Designing a minibinder for human putative prolyl-tRNA synthetase associated domain-containing protein 1

Target sequence: MAGAELGAALEQRLGALAIHTEVVEHPEVFTVEEMMPHIQHLKGAHSKNLFLKDKKKKNYWLVTVLHDRQINLNELAKQLGVGSGNLRFADETAMLEKLKVGQGCATPLALFCDGGDVKFVLDSAFLEGGHEKVYFHPMTNAATMGLSPEDFLTFVKMTGHDPIILNFD

Starting binder sequence: MSEFIKKIFKNSDEFKEQKIKEEFKKMDKYLDDEELEDKLMELFINLPGVTPSRKSIKEYIKELREEQ

Folding the sequences together gives this model.
Amino acid sequence: MAGAELGAALEQRLGALAIHTEVVEHPEVFTVEEMMPHIQHLKGAHSKNLFLKDKKKKNYWLVTVLHDRQINLNELAKQLGVGSGNLRFADETAMLEKLKVGQGCATPLALFCDGGDVKFVLDSAFLEGGHEKVYFHPMTNAATMGLSPEDFLTFVKMTGHDPIILNFD
Amino acid sequence: MSEFIKKIFKNSDEFKEQKIKEEFKKMDKYLDDEELEDKLMELFINLPGVTPSRKSIKEYIKELREEQ
């Protein structure tokens, strides 16, 4: 499915749920440093996203955290009940297959593409930090979409995913 | 893909890149390629705003081995 078609499908799903969003278009960005000049006026929580796999059980994980979090995969595996050393980064082919997005475009907004193979982990700071808006790429790294944390949770649950909330402080 | 890594270090100070190269030398002695890739990806994801692919990391490993 082409990127424009995926973006339209996302907007259709959000519209059906009456979810209000703000979208800022910008050049393709691969780092926050490239992105910040375009979005630094947007108050709220910005994210980074890890697409991981369980080496033993063929499970996939999407992990969404604040953009400046420090991540230790062994500690995360322990929290998720994955055996030591079995939590690894998935390759891009798997991400394209499950979430329909590639390098630089990983996003929890892509969960509507997953048929139940991806487990979602969410940094509690997105919900507990007092943010009015949370920000993610909308199927493209040439835009940033903001929505309320409540609407984001509604969207995620309507995709058939029940997020695992973890504290990364 | 090497260019993706260059973008990661664009505007980063040389100290961060040198630290990663020092960790690479240590890890390359004892880790197989898959473990090495995973550890380097972990280091890069913990730099502000970095989300490398495994392919980009594989290319970076090749470059670092050629520099030694």
């Amino acid at each position: 499915m082409a990127g424009a078609e995926l973006g339209a499908a996302l907007e259709q799903r959000l519209g059906a749920l009456a979810i209000h969003t703000e979208v800022v278009e910008h050049p393709e960005v691969f780092t926050v440093e490239e992105m910040m000049p375009h979005i630094q006026h947007l108050k709220g929580a910005h994210s980074k996203n890890l697409f991981l796999k369980d080496k033993k059980k063929k499970n996939y994980w999407l992990v969404t955290v604040l953009h400046d979090r420090q991540i230790n995969l062994n500690e995360l595996a322990k929290q998720l009940g994955v055996g030591s050393g079995n939590l690894r980064f998935a390759d891009e082919t798997a991400m394209l297959e499950k979430l329909k997005v590639g390098q630089g475009c990983a996003t929890p907004l892509a969960l509507f593409c997953d048929g139940g193979d991806v487990k979602f982990v969410l940094d509690s700071a997105f919900l507990e930090g007092g943010h009015e808006k949370v920000y993610f790429h909308p199927m493209t790294n040439a835009a940033t979409m903001g929505l309320s944390p409540e609407d984001f949770l509604t969207f995620v649950k309507m995709t058939g995913h029940d997020p695992i909330i973890l504290n990364f402080d | 893909m090497s260019e993706f890594i260059k973008k990661i270090f664009k505007n980063s100070d040389e100290f961060k890149e040198q630290k990663i190269k020092e960790e690479f030398k240590k890890m390359d002695k004892y880790l197989d390629d898959e473990e090495l890739e995973d550890k380097l990806m972990e280091l890069f994801i913990n730099l502000p705003g970095v989300t490398p692919s495994r392919k980009s990391i594989k290319e970076y490993i090749k470059e670092l081995r050629e520099e030694q």

Every structure and binding outcome here comes from prediction, and none has been measured.

1. What does S12R, in a binder loop, do for the starting design? Result: Predicted binding is essentially unchanged. The starting binder has no reliable placement on the target, and trading a small hydroxyl for a long, positive side chain does not supply one. The mutation is dropped.

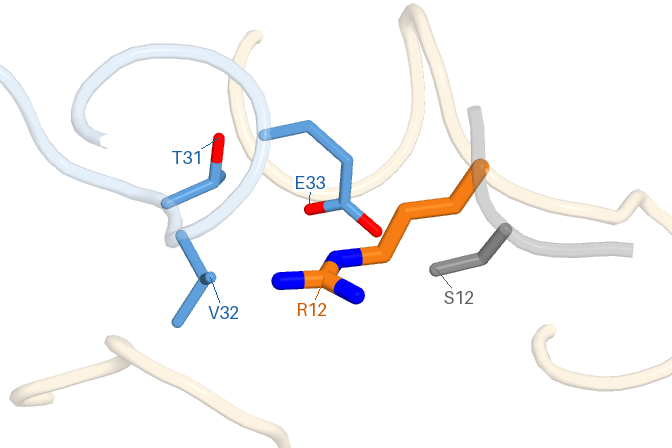
S12R, with the old side chain in gray, the new in orange, and target T31, V32 and E33 in blue. Throughout, dashed lines are the polar contacts of just the one model drawn; the text follows the consensus of the predictions, so the two can differ.

2. How does Y30F+N46P+S56D, spanning binder helices 2, 3 and 4, compare? Result: It ranks worse than the start, which stays. Neither docks convincingly, so contacts offer no explanation, though proline may disturb helix 3.

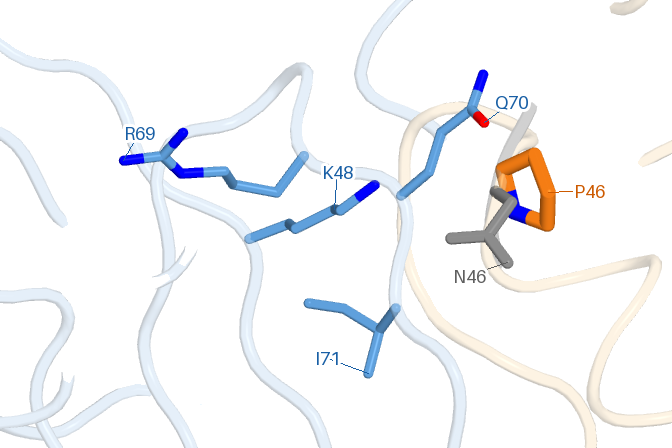
N46P with target K48, R69, Q70 and I71.

3. What happens when I45F puts an aromatic ring on helix 3? Result: Predicted binding is stronger, making this the best design so far. The binder now takes a definite position, with F45 against target K48, N49, L50, V65 and I71 and its backbone hydrogen-bonded to K48. The broad ring probably fills this largely hydrophobic patch better than isoleucine.

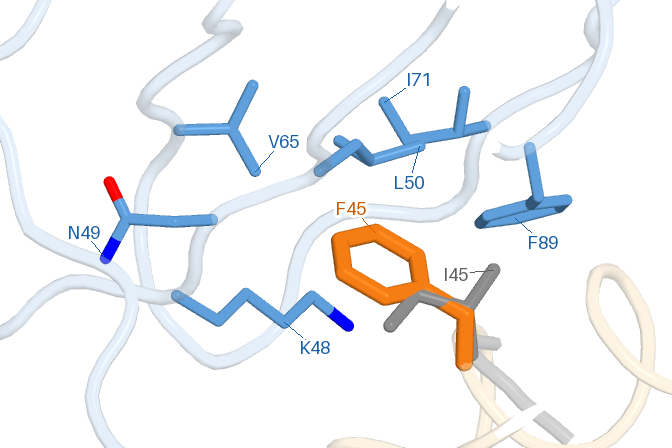
I45F with target K48, N49, L50, V65, I71 and F89.

4. With F45 carried forward, does Q18E in helix 2 matter? Result: The mutant ranks about the same and is set aside. Neither side chain keeps steady contact with the target, and some reshuffling of salt bridges elsewhere brings no net benefit.

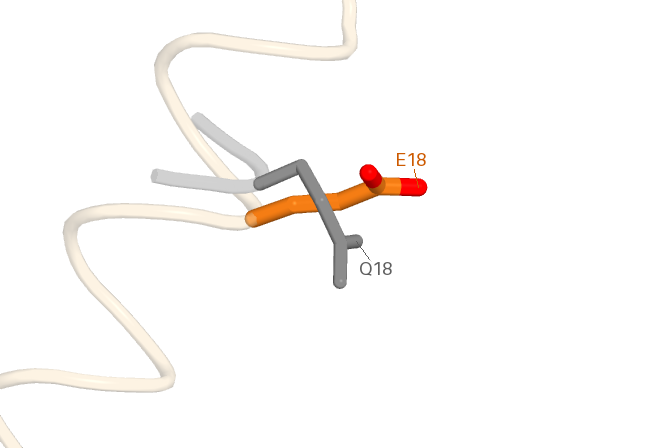
Q18E, with no target residue near enough to draw.

5. Can a polar amide stand in for the ring, as in F45Q? Result: Predicted binding is far weaker, and the defined docking disappears. Glutamine presumably cannot reproduce the ring's nonpolar packing against target L50, V65 and I71. The binder keeps F45.

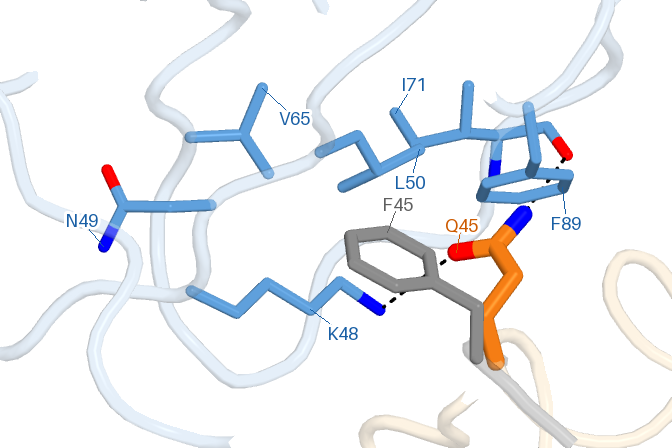
F45Q with target K48, L50, V65 and I71.

6. What about M41N+N46G, both in helix 3? Result: The mutant comes out far behind in the prediction, with no dependable placement. Previously, binder M41 rests on target F89, while binder N46 nestles against target Q70 and I71 and hydrogen-bonds to both. Either loss could matter, and glycine may also loosen the helix.

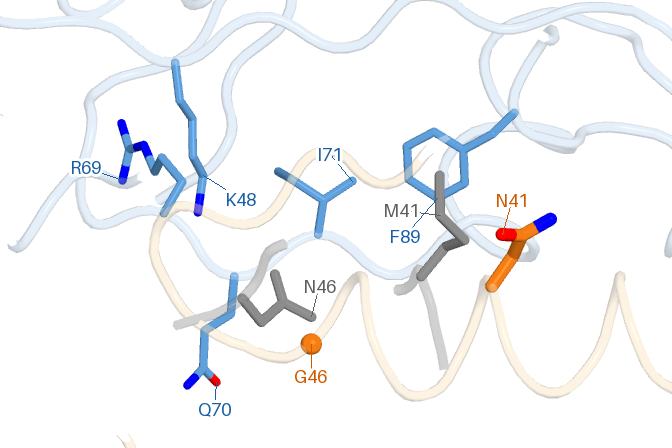
M41N+N46G with target Q70, I71 and F89.

7. How does S12Q+F45Q+N46R, changing a loop and helix 3, fare? Result: It ranks far worse, and its position is uncertain. Binder S12 has no lasting contact to lose, whereas F45 and N46 both meet target I71. F45Q is already damaging alone, so it may suffice to explain this.

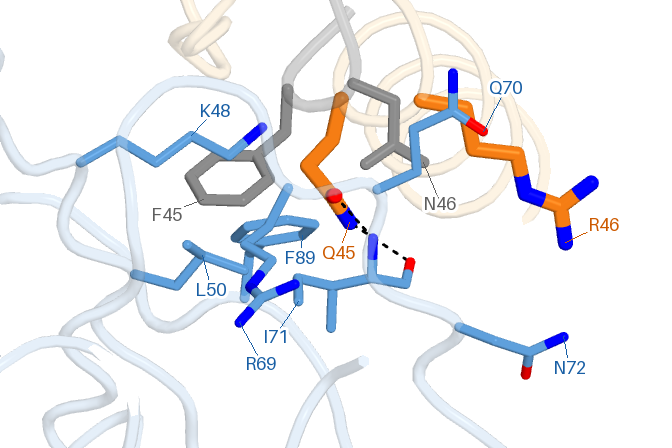
F45Q+N46R with target K48, L50, Q70 and I71.

8. What follows from F4K+D38Q+E42W, in helices 1 and 3? Result: Predicted binding is about unchanged, and the mutant is not kept. Binder W42 spreads over target L50, L52, I71, L73 and F89, but lacks E42's hydrogen bond to the L73 backbone. D38Q exchanges a salt bridge with target R88 for a hydrogen bond to the F89 backbone, while binder position 4 only grazes the target either way. Gains and losses may cancel.

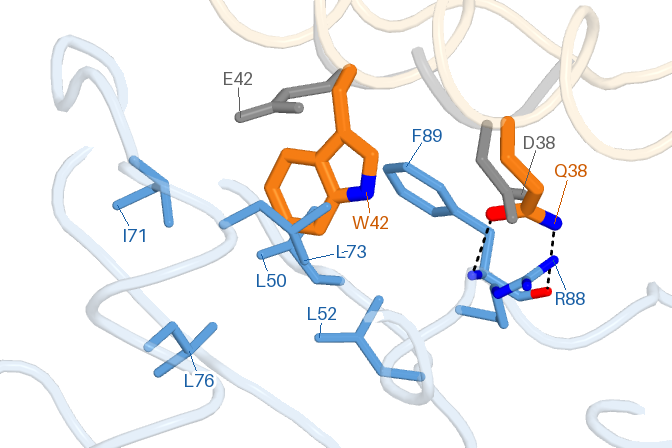
D38Q+E42W with target L50, L52, L73, R88 and F89.

9. Where does F45L+N46V+V50W, in helix 3 and the following loop, land? Result: It is expected to be a far weaker binder, with no settled docking. Leucine lacks F45's flat ring, valine cannot make N46's side-chain hydrogen bond to target I71, and tryptophan replaces a residue without steady contact. Their separate effects are unknown.

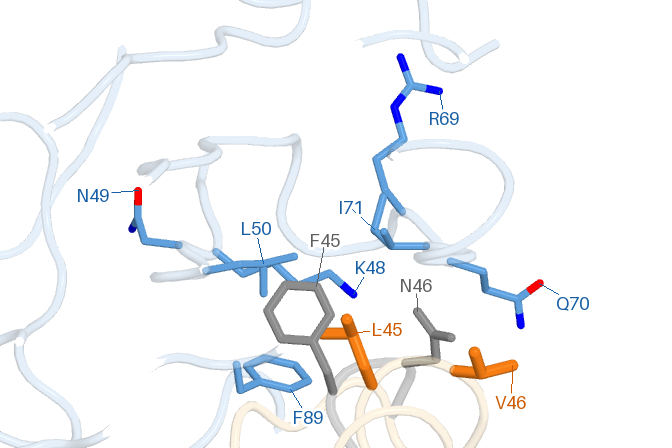
F45L+N46V with target K48, L50, Q70 and I71.

10. What do the positive charges of I8K+M41K+N46R, in helices 1 and 3, bring? Result: Predicted binding is greatly reduced, and the placement becomes unreliable. Binder I8 has no steady partner beforehand, but M41 and N46 sit against target F89 and I71 respectively, where charged groups may be hard to accommodate.

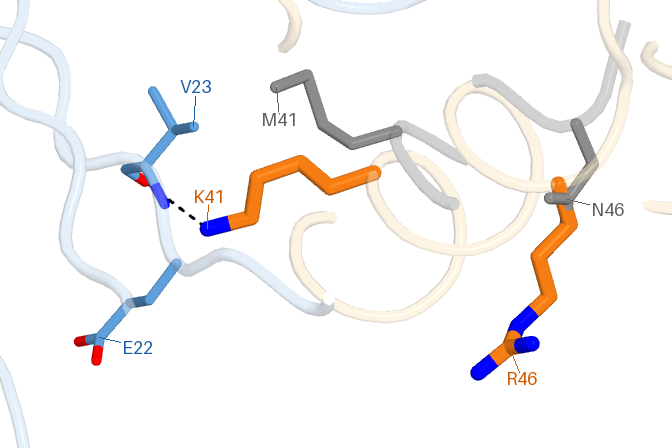
M41K+N46R with target E22 and V23, the old binder overlaid on the new pose.

11. Does N46Q, which lengthens a helix 3 side chain by one methylene, make a difference? Result: Predicted binding is weaker, and the binder no longer docks clearly. Asparagine's amide hydrogen-bonds to the backbone of target I71. Glutamine offers the same group farther out, suggesting that reach matters as well as chemistry.

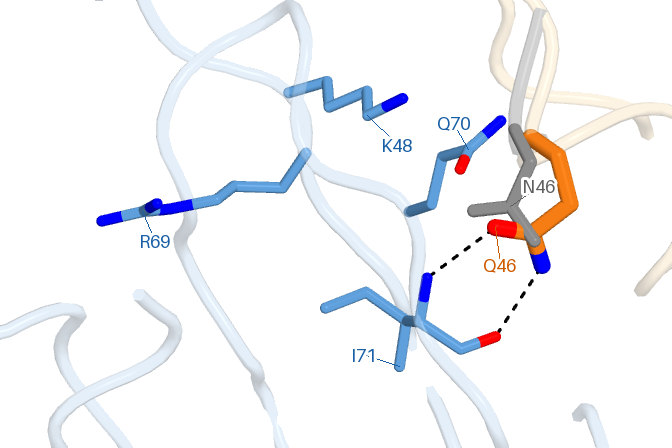
N46Q with target K48, R69, Q70 and I71.

12. How about M41Y+E42V+T51N, in helix 3 and the next loop? Result: It comes out slightly behind in the prediction. Binder Y41 still lies on target F89, and V42 touches target L73 and F89 but cannot make glutamate's hydrogen bond to the L73 backbone. Binder position 51 remains marginal, while R54 loses its bond to the target F89 backbone. The missing hydrogen bonds may explain the small cost.

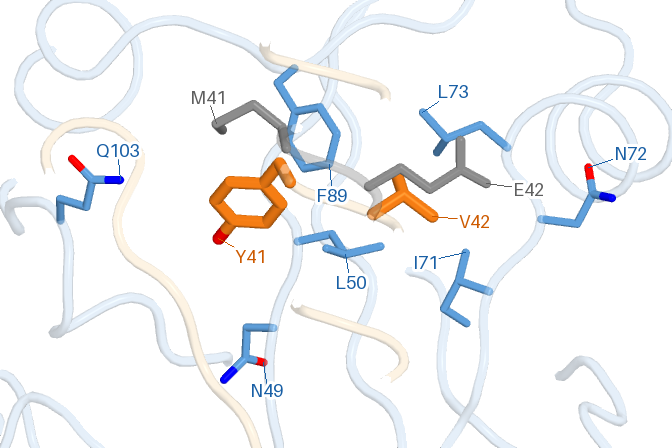
M41Y+E42V with target I71, L73 and F89.

13. What does M41L, exchanging hydrophobic side chains in helix 3, change? Result: Predicted binding holds about level, so M41 stays. Leucine also leans on target F89, which suggests that this contact does not require methionine specifically.

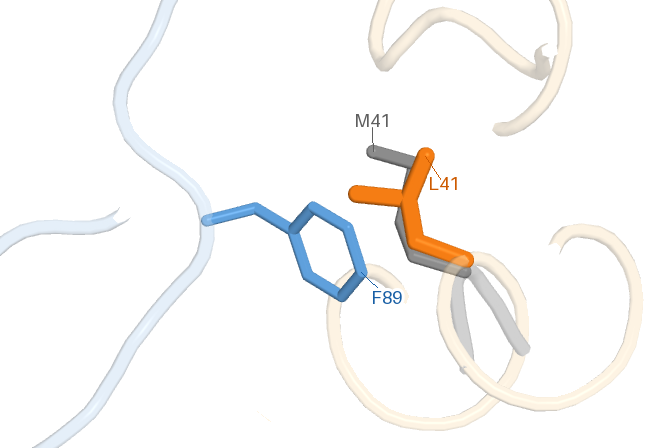
M41L with target F89.

14. How does N11H+E42H+N46M, in helices 1 and 3, perform? Result: It ranks far worse and finds no convincing position. Binder N11 only brushes target E33, but the E42 and N46 side chains hydrogen-bond to the target backbone at L73 and I71. Disrupting those bonds is a plausible cause, though no mutation is isolated.

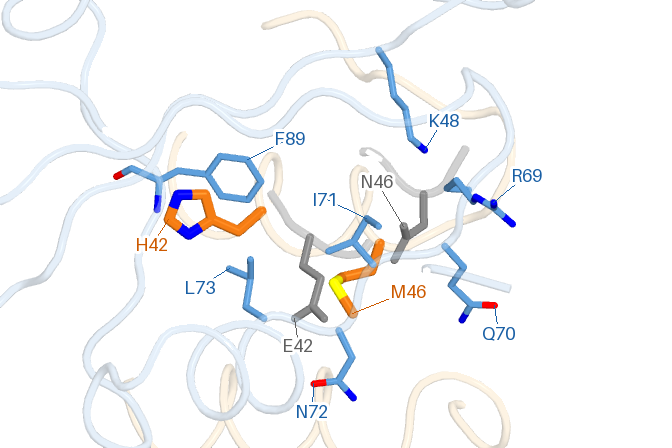
E42H+N46M with target Q70, I71, N72 and L73.

15. What comes of M41S+T51M, in helix 3 and the following loop? Result: Predicted binding is improved, and this becomes the best design so far. Binder S41 still touches target F89. Where T51 only skims target F30 and N49, M51 lies against target L50, F51, F89 and M95. Helix 1 also gains packing contacts. Burying M51 may help, but the two mutations arrive together, so neither earns sole credit.

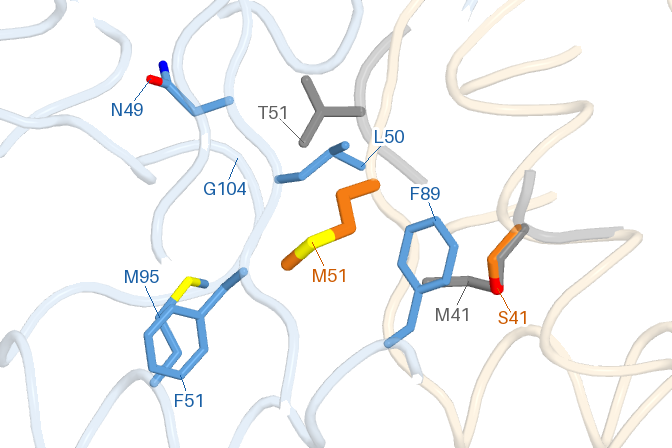
M41S+T51M with target L50, F51, F89 and M95.

16. With S41, F45 and M51 in the binder, what does S41N do? Result: Predicted binding is far weaker, so the mutation is dropped. Both residues touch target F89. Elsewhere, binder F4 and I8 lose packing on target Q103 and T31, while new polar contacts appear. The binder may shift, but these contacts do not explain so large a drop.

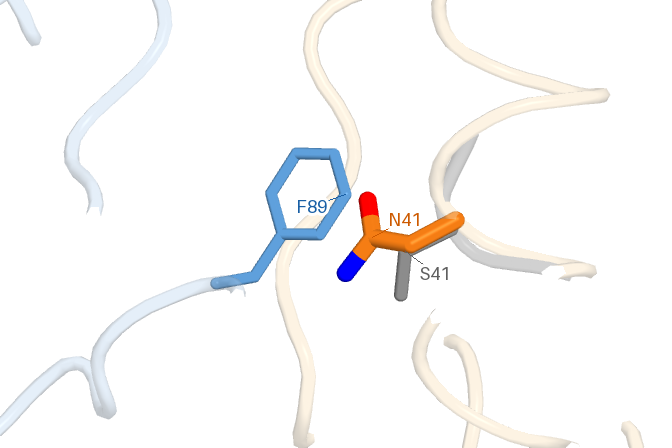
S41N with target F89.

17. What is the effect of S41M+P48L+M51T, in helix 3 and the adjoining loop? Result: The mutant comes out far ahead in the prediction and becomes the best design so far. Binder M41 and T51 both touch target F89, and T51 gives up methionine's wider packing while its backbone bonds to target Q103. Binder L48 keeps proline's backbone hydrogen bond with target V32 but loses the contacts with T31 and E33. Because positions 41 and 51 revert, only P48L separates this design from mutant 3, so it accounts for the gain over that design. The contacts do not show why; perhaps removing proline lets the end of helix 3 sit more comfortably.

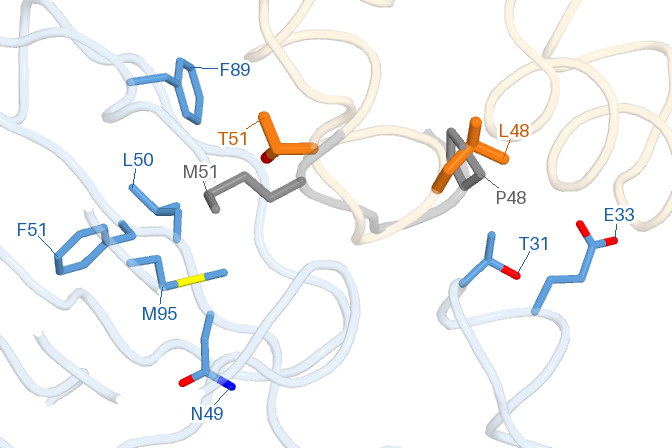
P48L+M51T with target T31, E33, L50, F51, F89 and M95.

18. With L48 carried forward, how does D13N+F45Q+N46R, in a loop and helix 3, compare? Result: It is expected to be a far weaker binder and is discarded. Before the change, the binder's D13 backbone bonds to target E33, and F45 and N46 hold the patch around target I71. Afterward there is no trustworthy docking. As in mutant 7, F45Q may be enough to explain the loss.

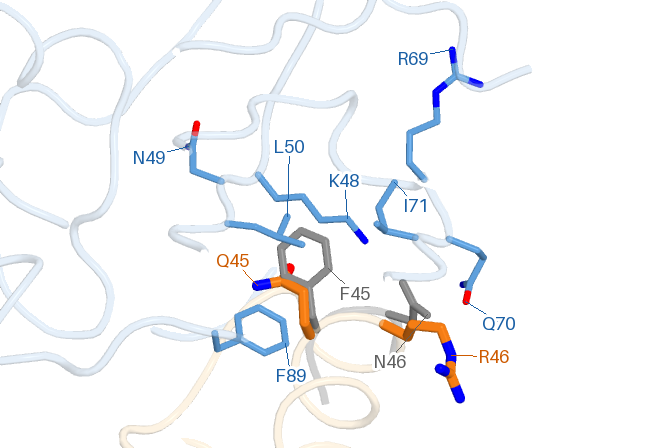
F45Q+N46R with target K48, L50, Q70 and I71.

The best design overall is mutant 17, which differs from the start by I45F+P48L and ranks far better in the prediction.

Its sequence: MSEFIKKIFKNSDEFKEQKIKEEFKKMDKYLDDEELEDKLMELFFNLLGVTPSRKSIKEYIKELREEQ

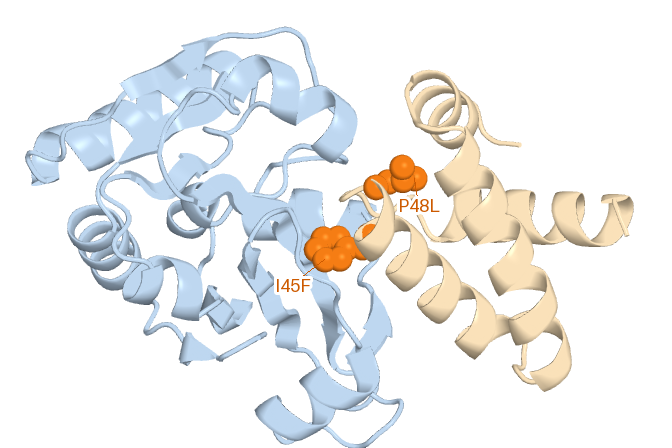
The final complex, with the target pale blue, the binder pale orange and side chains that differ from the start as orange spheres.

What, then, does this target want? The predictions favor an interface centered on binder helix 3, with phenylalanine at 45 covering target L50, V65 and I71, and asparagine at 46 reaching the I71 backbone. They prefer leucine to proline at binder position 48, beside target V32. At binder position 41, facing target F89, methionine and leucine serve about equally. Serine also appears there in an improved design, so hydrophobicity is no strict requirement.

Around this core, the favored design has acidic binder E34 and D38 pairing with target R88, binder E42 bonding to the target L73 backbone, and basic binder K16 and R54 pairing with target E33 and D91 respectively. Helix 1 adds packing against target F30 and T31. These supporting contacts are not tested one at a time.

The predictions argue against glutamine at binder position 45, asparagine at 41, and replacing N46: every mutant that alters it ranks worse, even when the only change is to glutamine.